# Side-chain preferences at an antibody interface with a PTS IIB subunit

## The target and its site

The target is subunit IIB of a phosphotransferase system (PTS) sugar transporter from Erysipelotrichaceae. The site centres on a glycine-rich loop and the helix that follows it, and the binder is an antibody Fv.

Target sequence: MNVLLVCSGGVSASIFMKKLKQMAEEKKIKFQLKACSLSSVTNTDILLLSPQVAYAKRQLQVYVEDEAHLIQINNFDYASLNTNNVLNEIMNIYTKDMGCK

Starting design: VH: QVQLVQSGAEVKKPGASVKVSCKASGYTSTIFYMNWVRQATGQGLEWMGGMHPKHGLAGYAQKFQGRVTMTTNTAISTAYMELSSLRSEDTAVYYCVRVDLLVTPSSLIYYSDPWGQGTLVTVSS VL: QSVLTQPPSASGTPGQRVTISCSGSSSNIGRSEVSWYQQLPGTAPKLLIYSNNERLSGVPDRFSGSKSGTSASLAIGGLQSEDEADYYCAASYDVDDDPIVFGGGTRLTVL

Binder residues carry the prefix H: for the heavy chain or L: for the light chain, and target residues carry none. Numbering is sequential along each chain and follows no antibody scheme.

The central loop, Cys7 to Gly10, leads into a helix beginning at Val11 and Ser12. It is flanked by Ala35 and a serine-rich loop, Ser37 to Ser40, and by a largely helical patch from Asn75 to Leu81.

None of these binders has been made or assayed, and all structures and binding effects are computed. Each mutant is built on and compared with the best design so far, called the incumbent.

## The flanks and the start of the helix

It seems that H:Ile31Thr and H:His55Leu, placed together in the starting design, are strongly unfavorable to predicted binding. Originally, H:Ile31 rests against Ala79, while H:His55 hydrogen bonds to the Ser80 backbone and touches Leu81. Threonine offers less nonpolar surface and a leucine side chain cannot hydrogen bond, but the mutant cannot be placed reliably on the target, so neither explanation can be checked. The starting design is retained.

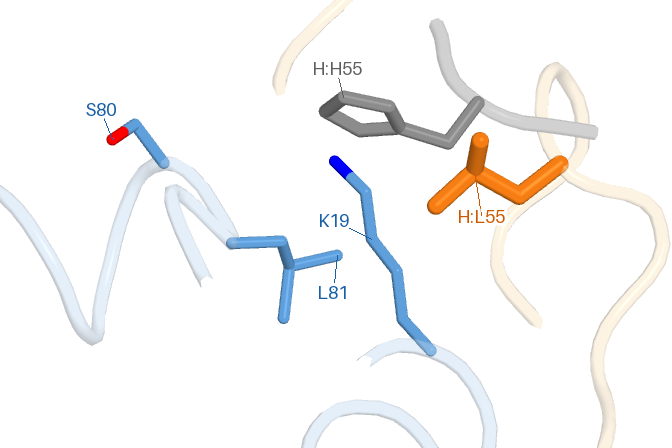
H:His55Leu beside Lys19, Ser80 and Leu81, with the old side chain gray, the new one orange and target residues blue. In every panel, a dashed line is a polar contact in that particular model; only those that persist from model to model count as bonds in the text.

After H:Tyr110Glu and L:Arg31Asp, the binder is predicted to bind more tightly. H:Tyr110 hydrogen bonds to Ser12 and Gln52; the glutamate gives up Gln52, keeps Ser12 and adds bonds to the backbone of Val11 and Ser12. A carboxylate plausibly suits this first helical turn, where backbone amides lack partners within the helix. L:Asp31 trades the arginine's bond to the Cys7 backbone for bonds to Ser37 and Ser39, including the Ser39 backbone. The two contributions cannot be separated, and both replacements enter the incumbent.

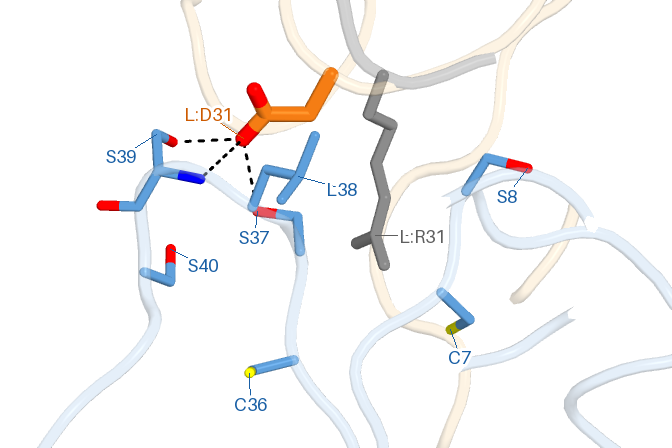
L:Arg31Asp with Cys7, Ser8 and the segment from Cys36 to Ser40.

The mutant combining H:Ala58Gly and L:Asp31Glu is expected to bind less tightly than the incumbent. H:Ala58 only grazes Ile15 and Lys18 in the incumbent, whereas the glycine backbone hydrogen bonds to Lys18. L:Glu31 keeps the aspartate's partners. Elsewhere, H:His52 gains contact with Ile15 and L:Val95 loses Ala35. These mixed changes give no clear cause, and the pair is dropped.

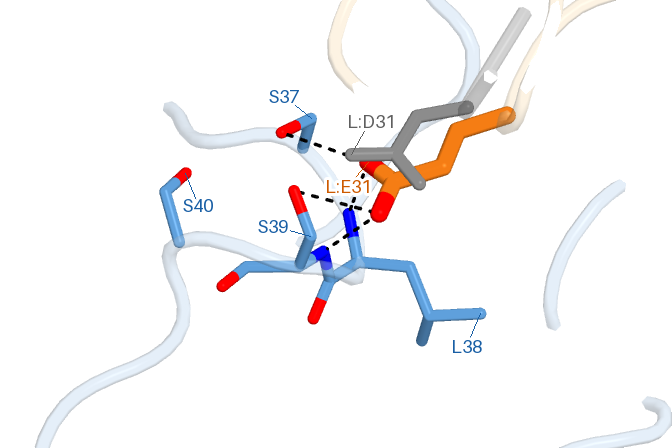
L:Asp31Glu beside Ser37, Leu38, Ser39 and Ser40.

With L:Asp31Glu alone, computed binding is worse than that of the incumbent. This replacement is therefore costly even without the glycine. The bonds to Ser37 and Ser39 and the contact with Leu38 persist, so the contacts do not explain the loss. Perhaps the longer side chain reaches the same partners only with strain. Aspartate stays.

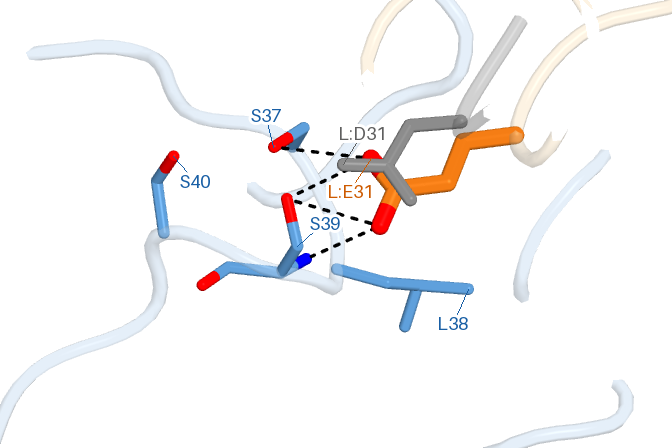
L:Asp31Glu against the loop from Ser37 to Ser40.

## Around the central and serine-rich loops

The pair L:Ser27Phe and L:Val95Pro can be regarded as neutral for predicted binding. Either residue at L:27 merely skirts the serine-rich loop. L:Pro95 keeps the valine's contacts with Cys7 and Ala35 and its backbone bond to Ser14, but sheds packing against Gly9, Ala13 and Ser14. A new bond from L:Ser92 to the Ser8 backbone may compensate. The incumbent is unchanged.

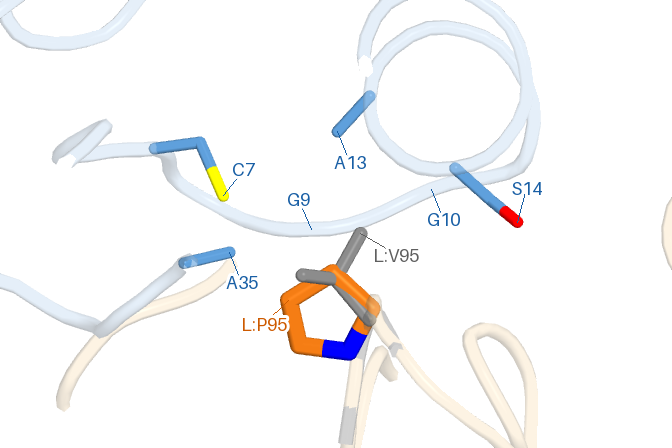
L:Val95Pro among Cys7, Gly9, Gly10, Ala13, Ser14 and Ala35.

Following H:Ser107Trp and L:Asp31Met, the binder is predicted to bind far less tightly. Tryptophan, like the serine, hardly reaches Asn75. Methionine loses all of the aspartate's hydrogen bonds and retains only contact with Ser37. That loss is the likelier cause, although a cost from the bulky tryptophan cannot be excluded. Neither is kept.

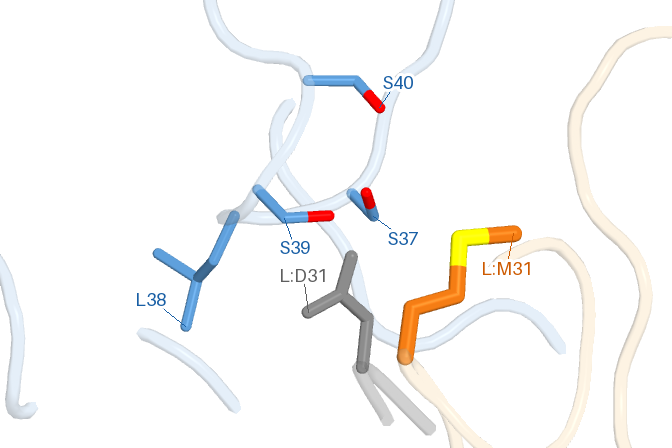
L:Asp31Met beside Ser37, Leu38, Ser39 and Ser40.

## The heavy chain along the central helix

H:Met51Leu, placed in the incumbent, seems inconsequential for modelled binding. Neither side chain maintains contact with the target, and both are hydrophobic and similar in size. L:Asp31 loses its contact with Leu38 at no evident cost. Methionine remains.

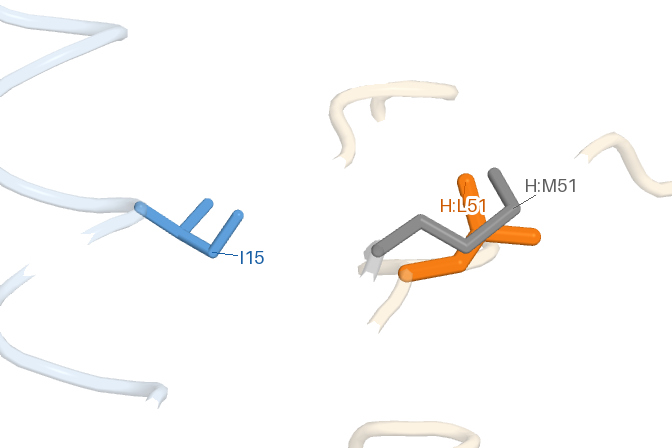
H:Met51Leu shown with Ile15.

After H:Tyr33Phe and H:Glu110Trp, the binder is expected to bind much more loosely. H:Phe33 preserves the tyrosine's contacts with Val11, Ser12 and Ile15. H:Trp110 lies against Ser12, Gln52 and Tyr78 but makes none of the glutamate's hydrogen bonds. Aromatic packing appears to be a poor substitute for capping the helix, though the missing hydroxyl at H:33 may also contribute. The pair is discarded.

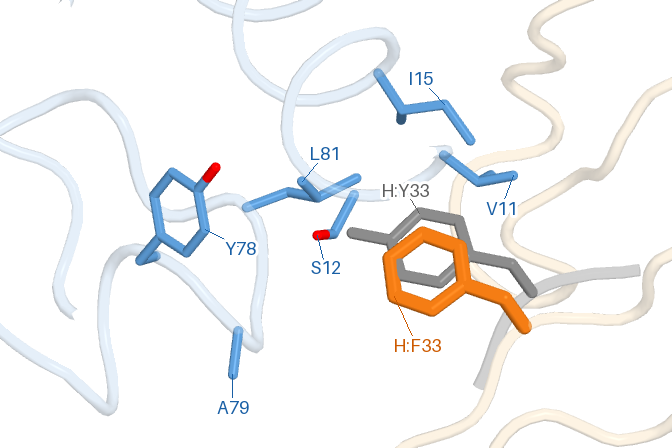
H:Tyr33Phe with Val11, Ser12, Ile15, Tyr78, Ala79 and Leu81.

The mutant carrying H:Tyr33His and H:Ala58Ser is predicted to bind less tightly than the incumbent. Histidine keeps Val11 and hydrogen bonds to Ser12 but no longer reaches Ile15, and H:Glu110 loses its bond to the Val11 backbone. Meanwhile the H:Ser58 backbone bonds to Lys18, and H:His52 and L:Ser92 gain bonds to the target backbone. With gains and losses intermingled, neither replacement can be singled out, and both are dropped.

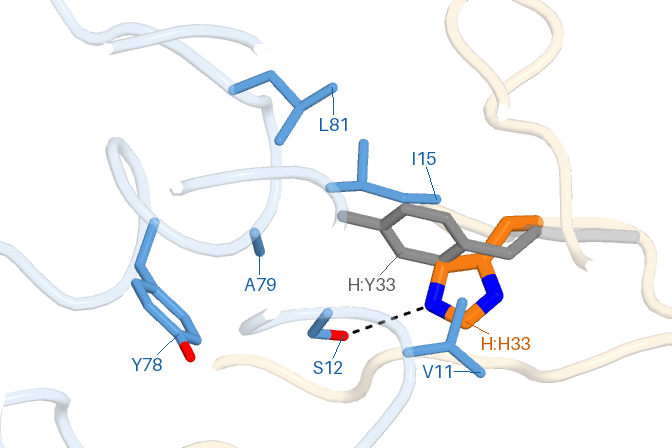
H:Tyr33His with Val11, Ser12, Ile15, Tyr78, Ala79 and Leu81.

Computed binding after H:Leu101His is worse than that of the incumbent. Leucine contacts both Ser12 and Ala79; histidine still touches Ala79 and hydrogen bonds to Ser12, while H:His55 loses its bond to the Ser80 backbone. The new bond may not repay the cost of removing a polar ring from water. Leucine stays.

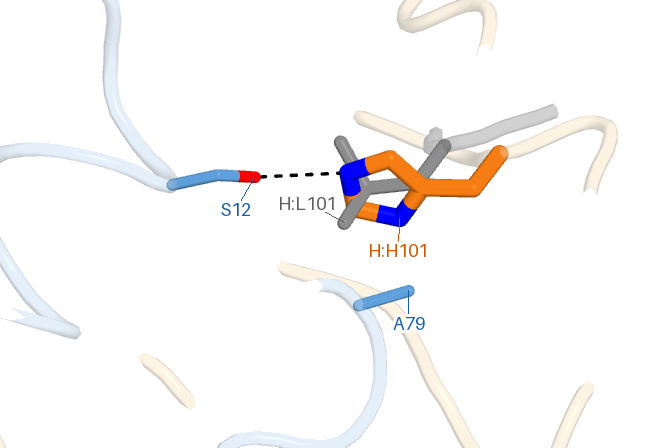
H:Leu101His beside Ser12 and Ala79.

## The rim and the central contacts

Together, H:Pro105Leu and L:Asp96Thr amount to a neutral change in predicted binding. The bond from H:105 to Asn75 uses the binder's backbone and survives the new side chain. L:Asp96 only brushes Met17, Lys21, Lys34 and Ala35, and threonine only brushes Ser14, so little is lost or gained. The incumbent stands.

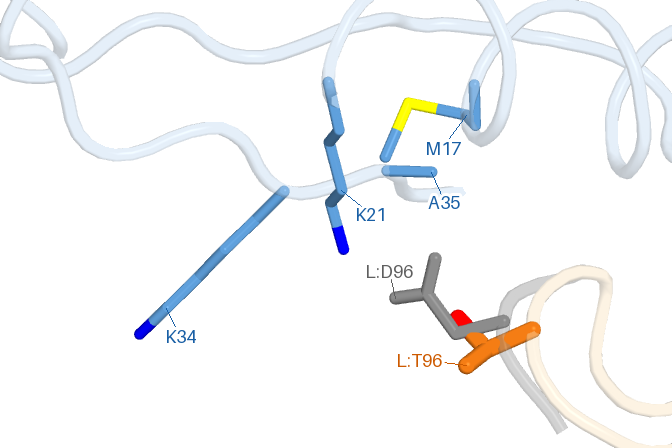
L:Asp96Thr near Met17, Lys21, Lys34 and Ala35.

It seems that H:Tyr33Glu is inconsequential for computed binding. Glutamate keeps contact with Val11 and Ser12 and exchanges Ile15 for a hydrogen bond to Ser12, while H:His52 gains a bond to the Ala79 backbone. H:Glu110 loses its bond to the Val11 backbone, as with H:His33, so that loss alone is unlikely to explain the histidine mutant. Tyrosine is retained, although its ring appears dispensable.

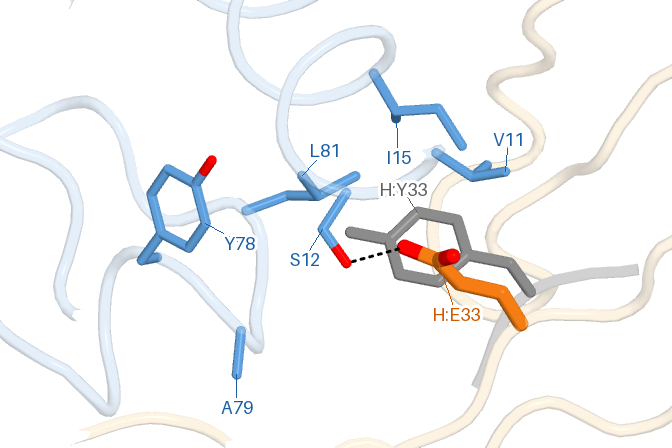
H:Tyr33Glu with Val11, Ser12, Ile15, Tyr78, Ala79 and Leu81.

After L:Asp31Leu, the binder is predicted to bind more loosely. Leucine resembles aspartate in shape and still touches Ser37, Leu38 and Ser39, but the hydrogen bonds disappear, and L:Val95 loses packing against Ser14. Taken with the glutamate and methionine mutants, this suggests that the loop favors a short hydrogen-bond acceptor. Aspartate is kept.

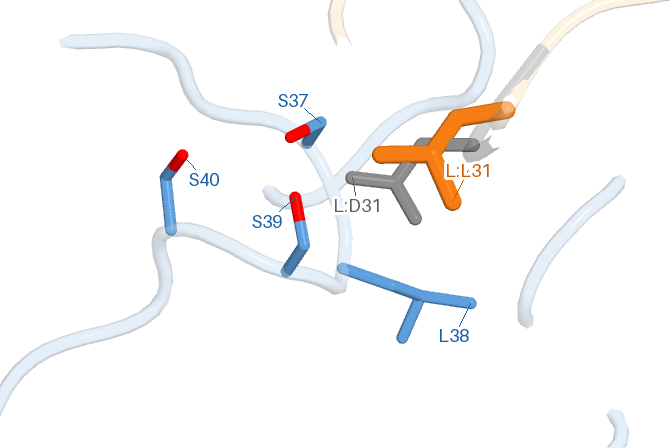
L:Asp31Leu beside Ser37, Leu38, Ser39 and Ser40.

The L:Asp96Glu mutant is expected to bind more tightly than the incumbent. Where aspartate falls short, glutamate forms a salt bridge with Lys21, lies against Met17 and Ala35, and hydrogen bonds to the Ala35 backbone. The extra methylene, unhelpful at L:31 where the partners are already in range, probably supplies the missing reach here. This mutant becomes the incumbent.

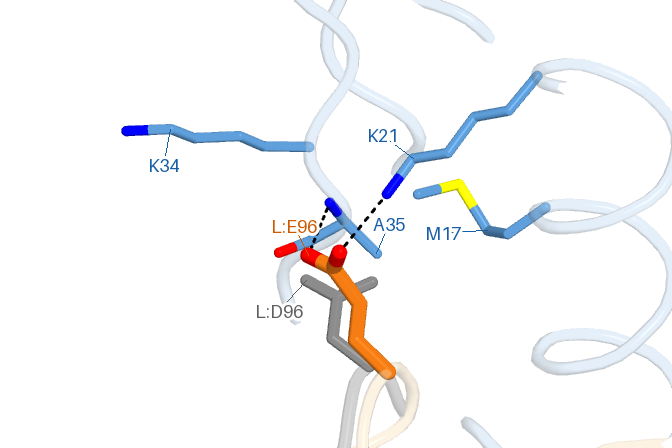
L:Asp96Glu near Met17, Lys21, Lys34 and Ala35.

## The Phe76 patch and the light-chain loops

Predicted binding after H:Ile31Phe and L:Glu33Pro is better than that of the incumbent. H:Ile31 contacts Phe76 and Ala79, and the larger phenylalanine extends this coverage to Ser80. L:33 scarcely meets Ser8 in either form, and L:Glu96 loses its bond to the Ala35 backbone. Broader aromatic packing is a plausible cause, but proline could also help by stiffening its loop or removing a charge. Both replacements are carried forward.

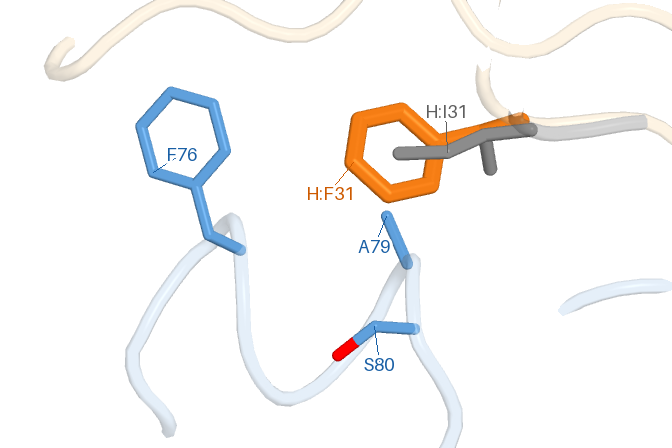
H:Ile31Phe against Phe76, Ala79 and Ser80.

The pair H:Pro105Trp and L:Pro99Ser represents a downgrade in modelled binding. Tryptophan keeps the backbone bond to Asn75 but loses the proline's contact with Phe76, and serine keeps Gly10 but loses Ser14. H:Glu110 also forfeits its Val11 contact and its bond to the Ser12 backbone. Since leucine is tolerated at H:105 in an earlier mutant, tryptophan's bulk or the change at L:99 may be responsible. Both prolines stay.

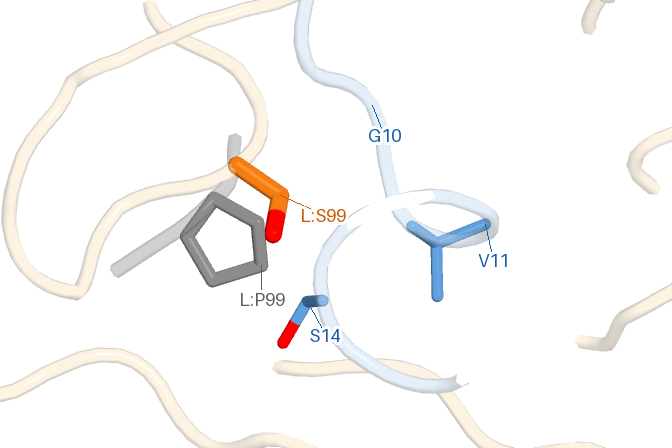
L:Pro99Ser beside Gly10, Val11 and Ser14.

Following L:Ser32Glu, the binder is predicted to bind less tightly. Serine makes only glancing contact with Ser8, whereas glutamate settles against it and hydrogen bonds to the Gly9 backbone. These gains do not explain the result; desolvating another carboxylate next to L:Asp31 may outweigh them. Serine is retained.

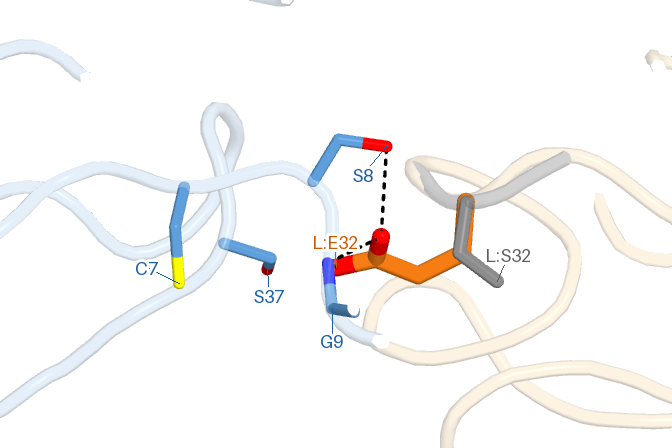
L:Ser32Glu with Cys7, Ser8, Gly9 and Ser37.

L:Ser27Asn, placed in the incumbent, appears to leave computed binding unchanged. Both small polar residues lie at the fringe of the interface, just within reach of Ser37. The replacement is not adopted.

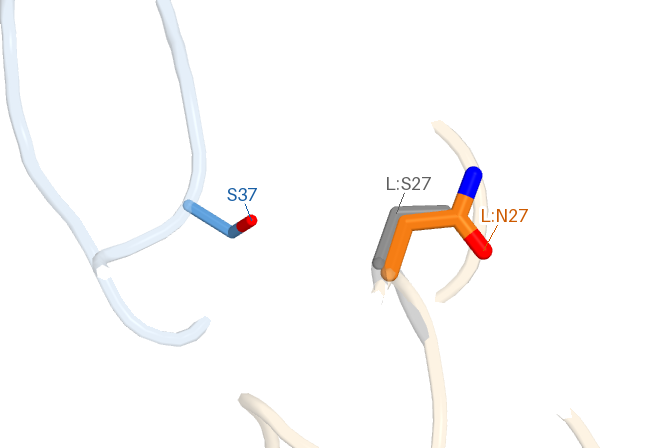
L:Ser27Asn near Ser37.

## The assembled interface

The best design carries H:Ile31Phe, H:Tyr110Glu, L:Arg31Asp, L:Glu33Pro and L:Asp96Glu. It is predicted to bind far better than the starting design, and its interface is modelled with confidence.

Final design: VH: QVQLVQSGAEVKKPGASVKVSCKASGYTSTFFYMNWVRQATGQGLEWMGGMHPKHGLAGYAQKFQGRVTMTTNTAISTAYMELSSLRSEDTAVYYCVRVDLLVTPSSLIEYSDPWGQGTLVTVSS VL: QSVLTQPPSASGTPGQRVTISCSGSSSNIGDSPVSWYQQLPGTAPKLLIYSNNERLSGVPDRFSGSKSGTSASLAIGGLQSEDEADYYCAASYDVEDDPIVFGGGTRLTVL

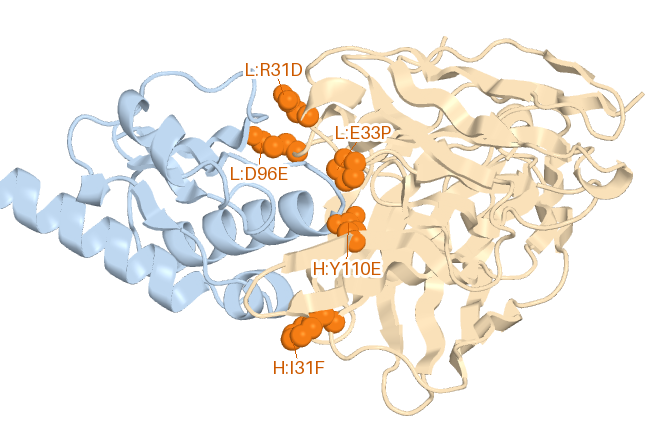
The final complex, with the target pale blue, the binder pale orange and side chains that differ from the start as orange spheres.

## What the target asks of a binder

The predictions favor acidic side chains matched in length to their sites: glutamate at H:110 for the helix start at Val11 and Ser12, aspartate at L:31 for Ser37 and Ser39, and glutamate at L:96 to reach Lys21. Single replacements support the latter two, whereas the evidence at H:110 comes from pairs.

Around these polar anchors, the favored design has nonpolar packing. Phenylalanine at H:31, introduced together with L:Pro33, covers Phe76, Ala79 and Ser80. Leucine at H:101 spans Ser12 and Ala79, and L:Val95 and L:Pro99 lie along the central loop and helix. Positions L:27 and H:51 hardly engage the target and tolerate the replacements tried, and H:33 accepts glutamate as well as tyrosine.

The predictions argue against longer or nonpolar side chains at L:31, histidine at H:101 and glutamate at L:32. Paired mutants also suggest avoiding a large aromatic at H:110 and keeping H:His55 and L:Pro99. An added hydrogen bond does not by itself improve predicted binding; the side chain that makes it apparently must also suit its surroundings in reach and polarity.